Designing a minibinder for a YlxR domain-containing protein

The target is a YlxR domain-containing protein from Actinomycetes: MVRRAHPERTCVGCRKRAPASELLRIVAVGDEDGHSLRPDPSRSLPGRGANMHPDPACFALAVRRRAFGRALRLTGVPDHGAVAEHVDAPTTTSGQPDRARVASKVGRPT

The starting design is a helical minibinder of 78 residues: NLYMRMRRMRRKVRRELREFFRENPDPEPSDIDVQIYALLDEAREKGLLREAIEAIEEVIEGEPPSVRREAREILAQQ

Here is the predicted structure of the unmutated complex.
């Protein structure tokens, strides 16, 4: 598996393609009474998924565009809390500065 | 003029969507959805939604049934 071509997926936030390994998979859990988003970093949960860069900028874009409901085929507004916590979680050592790493302007503090 | 903007929108949608499917021969449903919504959002902002829908329908006729089904579910809600 890992020796195959690295599949690309589309980020629901910024709408750019990236290797799946750089994106967070997100699924919906719940029923007709309401849905919550659940991060799936191991890509192991069944069902329809959406992919997103795991950073606050792409999360904000996805929320503004109602991208989760669109991509996951949900009615109503799902609870974003678990995904918000995931993208804001500090990394232990190098998750400090929000500056010029790659596109220099895509990362944004929240 | 309106005619030229309509023609330009149809051409843009056809070009971009065909390129998307060429570059992604086995896309996941969410990849298709993001691409379709990006085109529809732009077309809606420009007042050319009908032209975009028509162009999308033309392109997906050449795609597998699973792709057509996915795209048509979005188009039916417009």
């Amino acid at each position: 598996m890992v020796r195959r071509a690295h599949p690309e997926r589309t980020c629901v936030g910024c709408r750019k393609r990236a290797p799946a390994s750089e994106l967070l998979r997100i699924v919906a859990v719940g029923d007709e009474d309401g849905h919550s988003l659940r991060p799936d970093p191991s890509r192991s949960l069944p069902g329809r998924g959406a992919n997103m860069h795991p950073d606050p900028a792409c999360f904000a874009l996805a929320v503004r565009r109602r991208a989760f409901g669109r991509a996951l085929r949900l009615t109503g507004v799902p609870d974003h809390g678990a995904v918000a916590e995931h993208v804001d979680a500090p990394t232990t050592t190098s998750g400090q500065p929000d500056r010029a790493r790659v596109a220099s302007k895509v990362g944004r503090p929240t | 003029n309106l005619y030229m903007r309509m023609r330009r929108m149809r051409r843009k949608v056809r070009r971009e969507l065909r390129e998307f499917f060429r570059e992604n021969p086995d896309p996941e449903p969410s990849d298709i959805d993001v691409q379709i919504y990006a085109l529809l959002d732009e077309a809606r902002e420009k007042g050319l939604l009908r032209e975009a829908i028509e162009a999308i329908e033309e392109v997906i006729e050449g795609e597998p049934p699973s792709v057509r089904r996915e795209a048509r579910e979005i188009l039916a809600q417009q």

The site is rich in arginine. The target's strands contribute R9, T10, R15 and R17, its loops add V12, R48, G49 and R73, and a helical stretch supplies R70 and A71. The binder faces this surface mainly with helix 2, the loop before it and helix 4. Every complex described here is a computed model, and every binding outcome is a prediction rather than a measurement. Each candidate is built on the best design so far, called the template, and compared with it.

Candidate 1. V34→T changes a valine in the binder's helix 2 that rests against target T10, V12 and R15. Predicted binding goes up relative to the starting design, and this becomes the template. The threonine keeps the contact with T10. It is about the size of valine but carries a hydroxyl, which may suit these largely polar surroundings better.

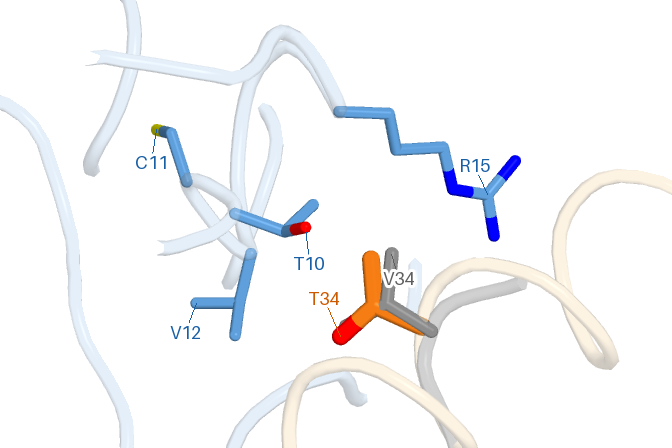
V34→T, with the old side chain in gray, the new one in orange, and target T10, C11, V12 and R15 in blue. Dashes in these pictures mark polar contacts in a single prediction; the text counts only contacts that most of the models share.

Candidate 2. F20→M replaces a helix 1 phenylalanine that only grazes target T10 and R17. Introduced into the template, the substitution is a predicted setback for binding and is dropped. The methionine lies against R17, and several contacts appear elsewhere, including a close approach between binder E23 and target E8, both negative. Losing the ring may shift how helix 1 sits, though the contacts offer no clear cause.

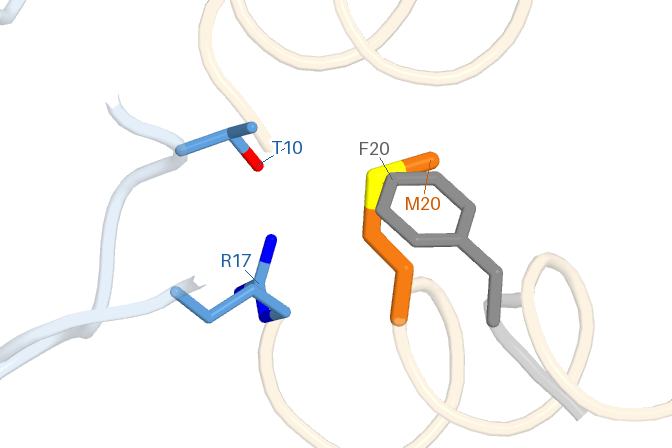
F20→M beside target T10 and R17.

Candidate 3. S30→H alters a helix 2 serine that hydrogen-bonds to the backbone of target G49. Versus the template, it is predicted to bind far worse, so serine stays. The model finds no reliable placement for this binder. A side chain so close to the target's backbone probably has little room to grow into a ring.

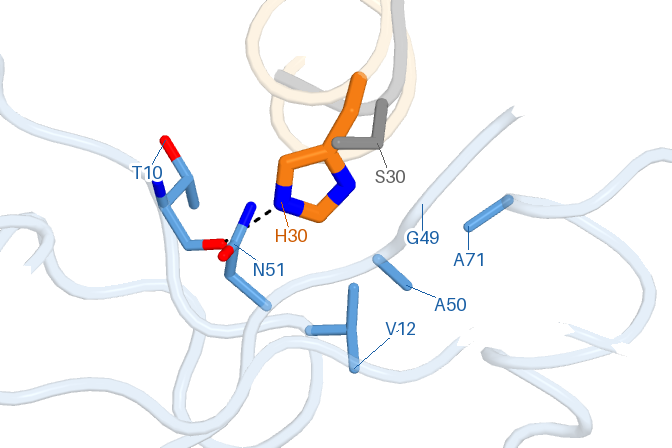
S30→H with nearby target residues, including G49, A50, N51 and A71.

Candidate 4. D31→Q swaps out a helix 2 aspartate that sits against target R9 and hydrogen-bonds to the backbone of T10. The variant is expected to bind far less strongly than the template and is set aside. Its pose is too uncertain to read contacts from. Glutamine is longer and uncharged, so it plausibly spoils both the hydrogen-bond geometry and the attraction to the arginine.

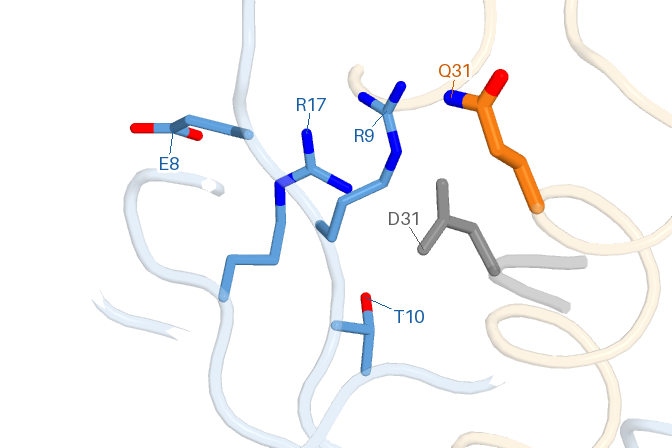
D31→Q near target E8, R9, T10 and R17.

Candidate 5. E73→R reverses the charge of a helix 4 glutamate that forms a salt bridge with target R73, which happens to share its number. Computed binding falls sharply, and the template is unchanged. The binder's new arginine lies against the target's. Trading an attraction for a repulsion is the likely cost.

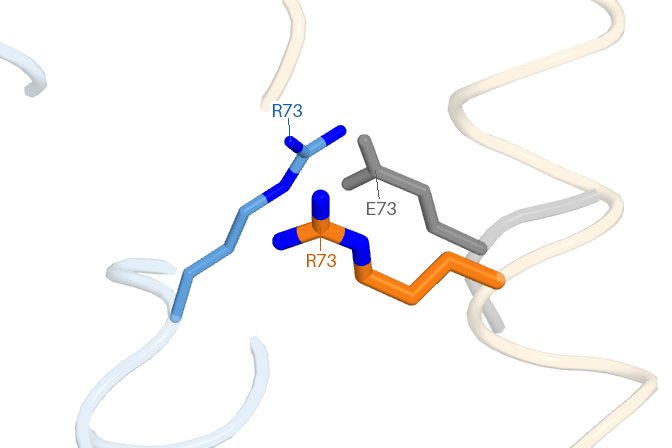
The binder's E73→R next to the target's R73.

Candidate 6. E28→Q and Y37→F arrive together. Binder E28, in the loop before helix 2, leans on target R9 and makes a salt bridge with it, while Y37 in helix 2 contacts target R70. The pair is a setback for modeled binding and is not kept. Both new residues still touch their partners, but the salt bridge is gone. The lost charge is a reasonable suspect, although the missing tyrosine hydroxyl could also matter.

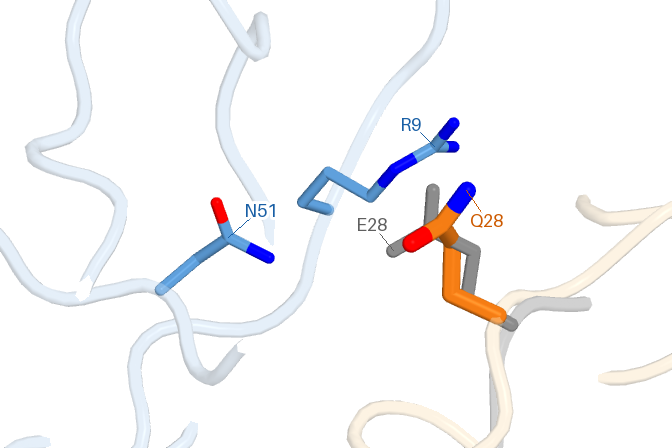
E28→Q beside target R9 and N51.

Candidate 7. D41→W replaces a helix 2 aspartate that forms salt bridges with target R15 and R70. Compared with the template, it binds far worse in the prediction, so aspartate remains. No trustworthy complex emerges. Tryptophan removes the negative charge shared by these arginines, and its bulk may also crowd them.

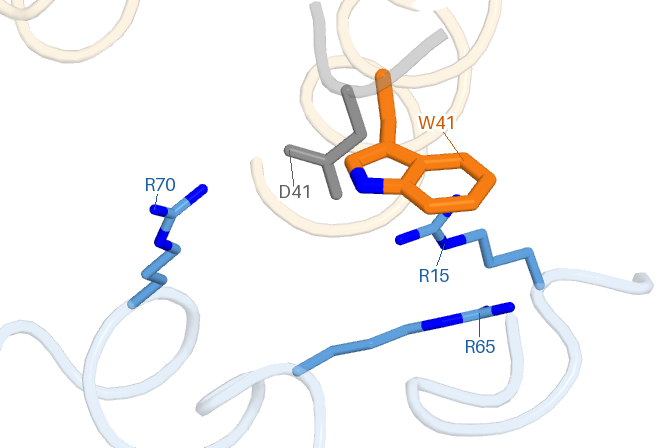
D41→W among target R15, R65 and R70.

Candidate 8. D31→P and D33→L remove two acids from helix 2. Binder D31 engages target R9 and the T10 backbone, and D33 makes salt bridges with target R48 and R73. The variant is predicted to bind much less strongly than the template and is discarded. It cannot be placed on the target with confidence. The proline could be enough to explain this, given candidate 4, but the two effects are not separated here.

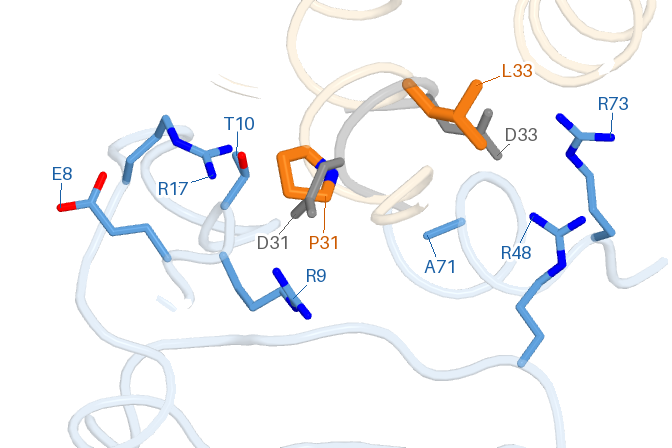
D31→P and D33→L laid onto the template's pose, with target residues including R9, T10, R48 and R73.

Candidate 9. E28→D shortens the binder's loop glutamate, the salt-bridge partner of target R9, while keeping its charge. Predicted binding is down against the template, so glutamate stays. The aspartate still touches R9 but no longer forms the bridge. Together with candidate 6, this suggests that the position needs both a negative charge and the reach to deliver it.

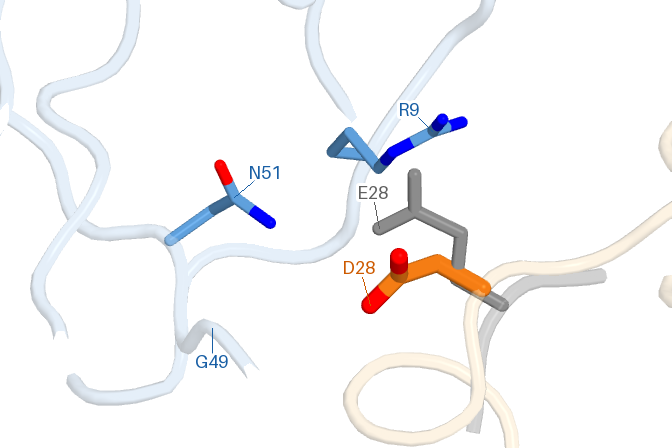
E28→D with target R9, G49 and N51.

Candidate 10. E70→Y changes a helix 4 glutamate that pairs with the charges of target R48 and R73 and hydrogen-bonds to R73 through its backbone. In this binder, the substitution is a large predicted setback and is dropped. The tyrosine lies against both arginines, hydrogen-bonds to R48 and retains the backbone bond, while binder D33 gains contact with target A71. These interactions apparently cannot make up for the lost salt bridges.

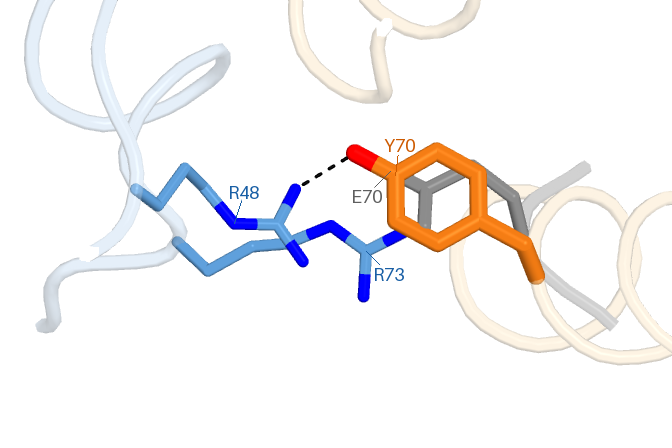
E70→Y beside target R48 and R73.

Candidate 11. E23→K and D33→A are made together. Binder E23, in helix 1, has no consistent target contact, whereas D33 forms salt bridges with target R48 and R73. Versus the template, the pair is expected to bind better, and both substitutions carry forward. K23 finds no steady partner in this model, and A33 only brushes target R48, R70 and A71. Binder S30 gains contact with A71, and binder E70 loses its backbone bond to R73. The contacts do not readily explain the gain, and neither substitution can be credited alone.

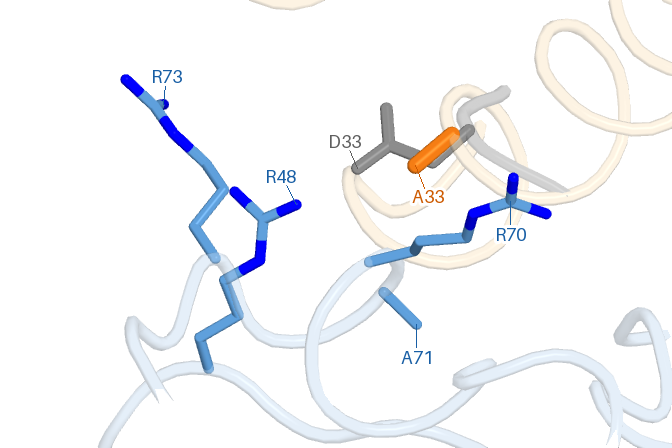
D33→A near target R48, R70, A71 and R73.

Candidate 12. T34→F and P65→E alter the helix 2 threonine, which now contacts target T10 and R15, and a helix 4 proline with no regular target partner. This variant is computed to bind far less strongly than the template, and neither change is kept. The model settles on no dependable pose. An oversized ring in the middle of the interface seems the likelier cause, but an effect from position 65 cannot be excluded.

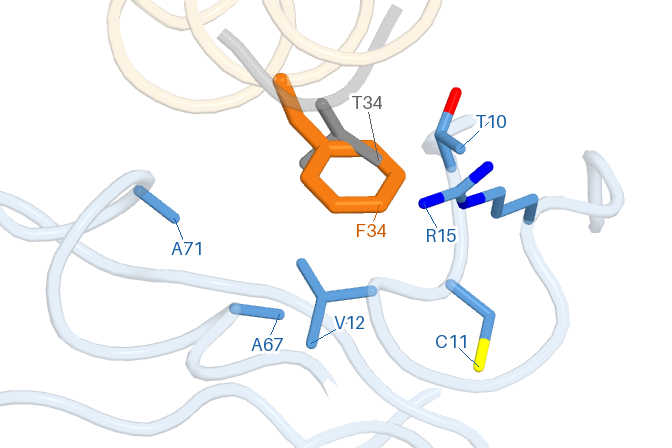
T34→F with surrounding target residues, including T10, C11, V12 and R15.

Candidate 13. N24→M replaces an asparagine in the loop after helix 1 that hydrogen-bonds to target R17. Modeled binding goes up, making this the new template. The methionine rests against target R9 and R17. Meanwhile, the backbone of binder D26 gains a hydrogen bond to R9, and binder D31 gains one to T10. Arginine has a hydrocarbon stem beneath its charged tip, and a flexible, nonpolar side chain may nestle against those stems and help seat the loop.

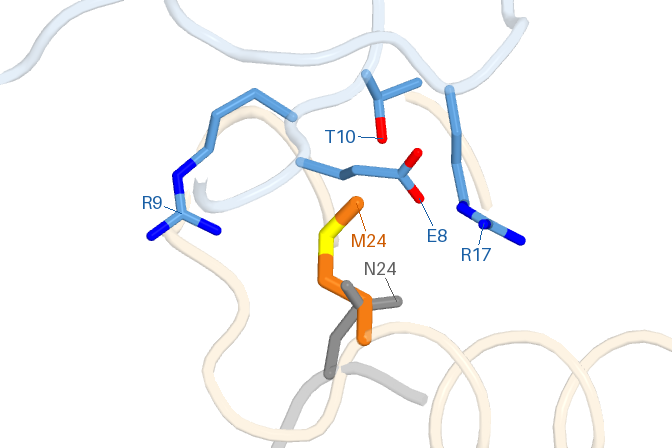
N24→M beside target E8, R9, T10 and R17.

Candidate 14. M24→E puts an acid in place of the methionine lying against target R9 and R17. Introduced into the template, it sets predicted binding back, so methionine stays. The glutamate forms salt bridges with target R4 and R17, and binder E73 regains one with target R73. However, position 24 loses contact with R9, and both hydrogen bonds gained in candidate 13 disappear. A close fit around R9 and T10 seems to be worth more than the added charge pairs.

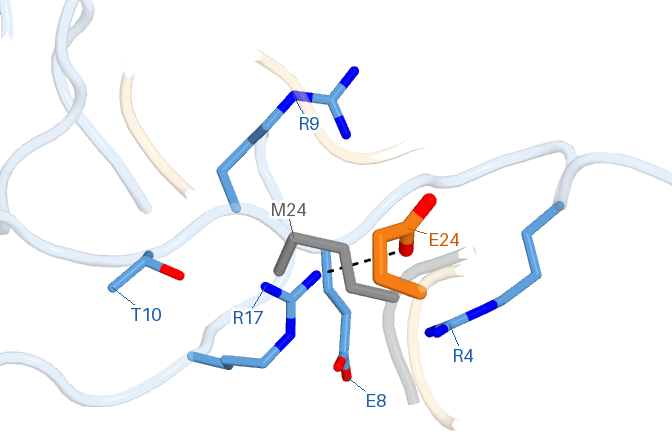
M24→E with target R4, E8, R9, T10 and R17.

Candidate 15. T34→E lengthens and charges the helix 2 residue that touches target T10 and R15. Against the template, it is predicted to bind worse and is not retained. The glutamate contacts T10 and V12 and makes a salt bridge with R15. Fitting a longer side chain here, and partly shielding its charge from water, may cost more than that bridge returns.

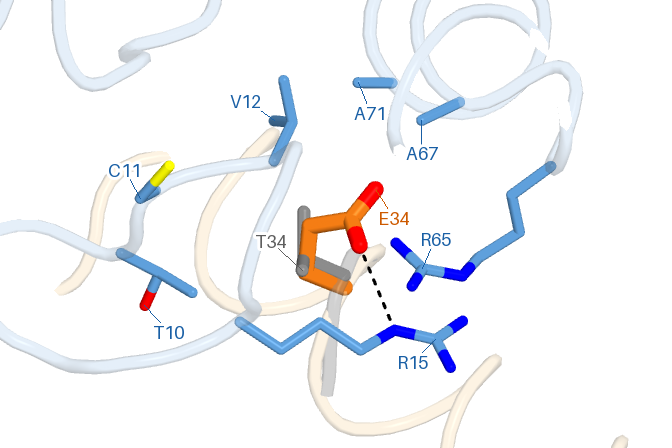
T34→E among target residues including T10, V12 and R15.

Candidate 16. P29→K and A38→G both fall in helix 2, where the proline lightly touches target R48 and the alanine sits against target R15. The variant is expected to bind less strongly than the template, which stands. The lysine brings a positive charge up against R48, and the glycine keeps only a faint contact with R15. Binder M24 picks up target E8, and binder E73 bridges to target R73. Repulsion, lost packing and glycine's tendency to loosen helices could each contribute.

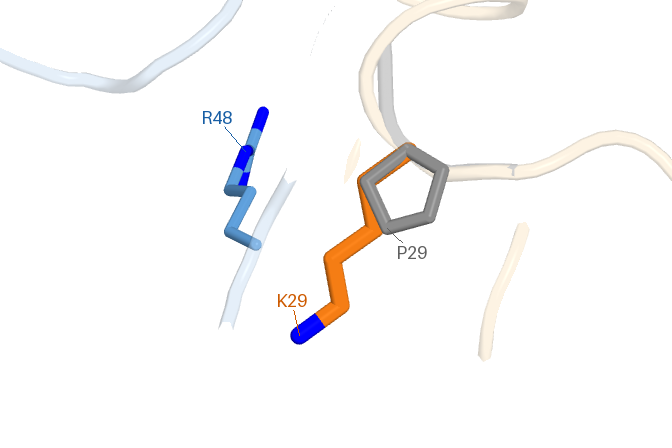
P29→K next to target R48.

The best design overall is candidate 13, which carries E23→K, N24→M, D33→A and V34→T. It is predicted to bind far better than the starting design, and its interface is modeled with confidence.

Its sequence is: NLYMRMRRMRRKVRRELREFFRKMPDPEPSDIATQIYALLDEAREKGLLREAIEAIEEVIEGEPPSVRREAREILAQQ

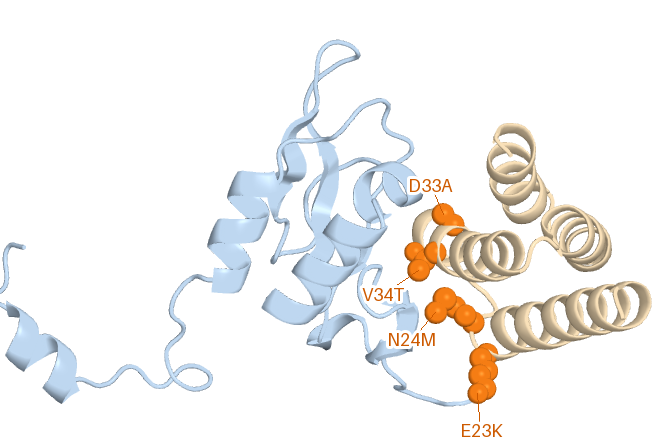
The whole final complex, with the target in pale blue, the binder in pale orange and the side chains that differ from the start as orange spheres.

So what does this target want from a binder? The predictions favor well-placed acids facing its arginines: binder E28 and D31 at target R9, D41 at R15 and R70, and E70 at R48 and R73. Geometry appears to count alongside charge, since position 28 does better with glutamate than aspartate, and D31 also hydrogen-bonds to target T10. Binder position 73 strongly favors glutamate over arginine, even though the final model shows it touching target R73 without a salt bridge.

Between those acids, the models favor compact binder residues: serine at 30, threonine at 34 and perhaps alanine at 38, which is only changed as part of a pair. Larger side chains have a place where they can lie along an arginine, as M24 does with target R9 and R17, and Y37 with target R70.

The predictions argue against bulky rings at binder positions 30, 41 and 70, and probably at 34, and against replacing D31. They also discourage adding an acid wherever an arginine is in reach. Glutamates at 24 and 34 make new salt bridges yet lower predicted binding, and the best design does without the aspartate at 33.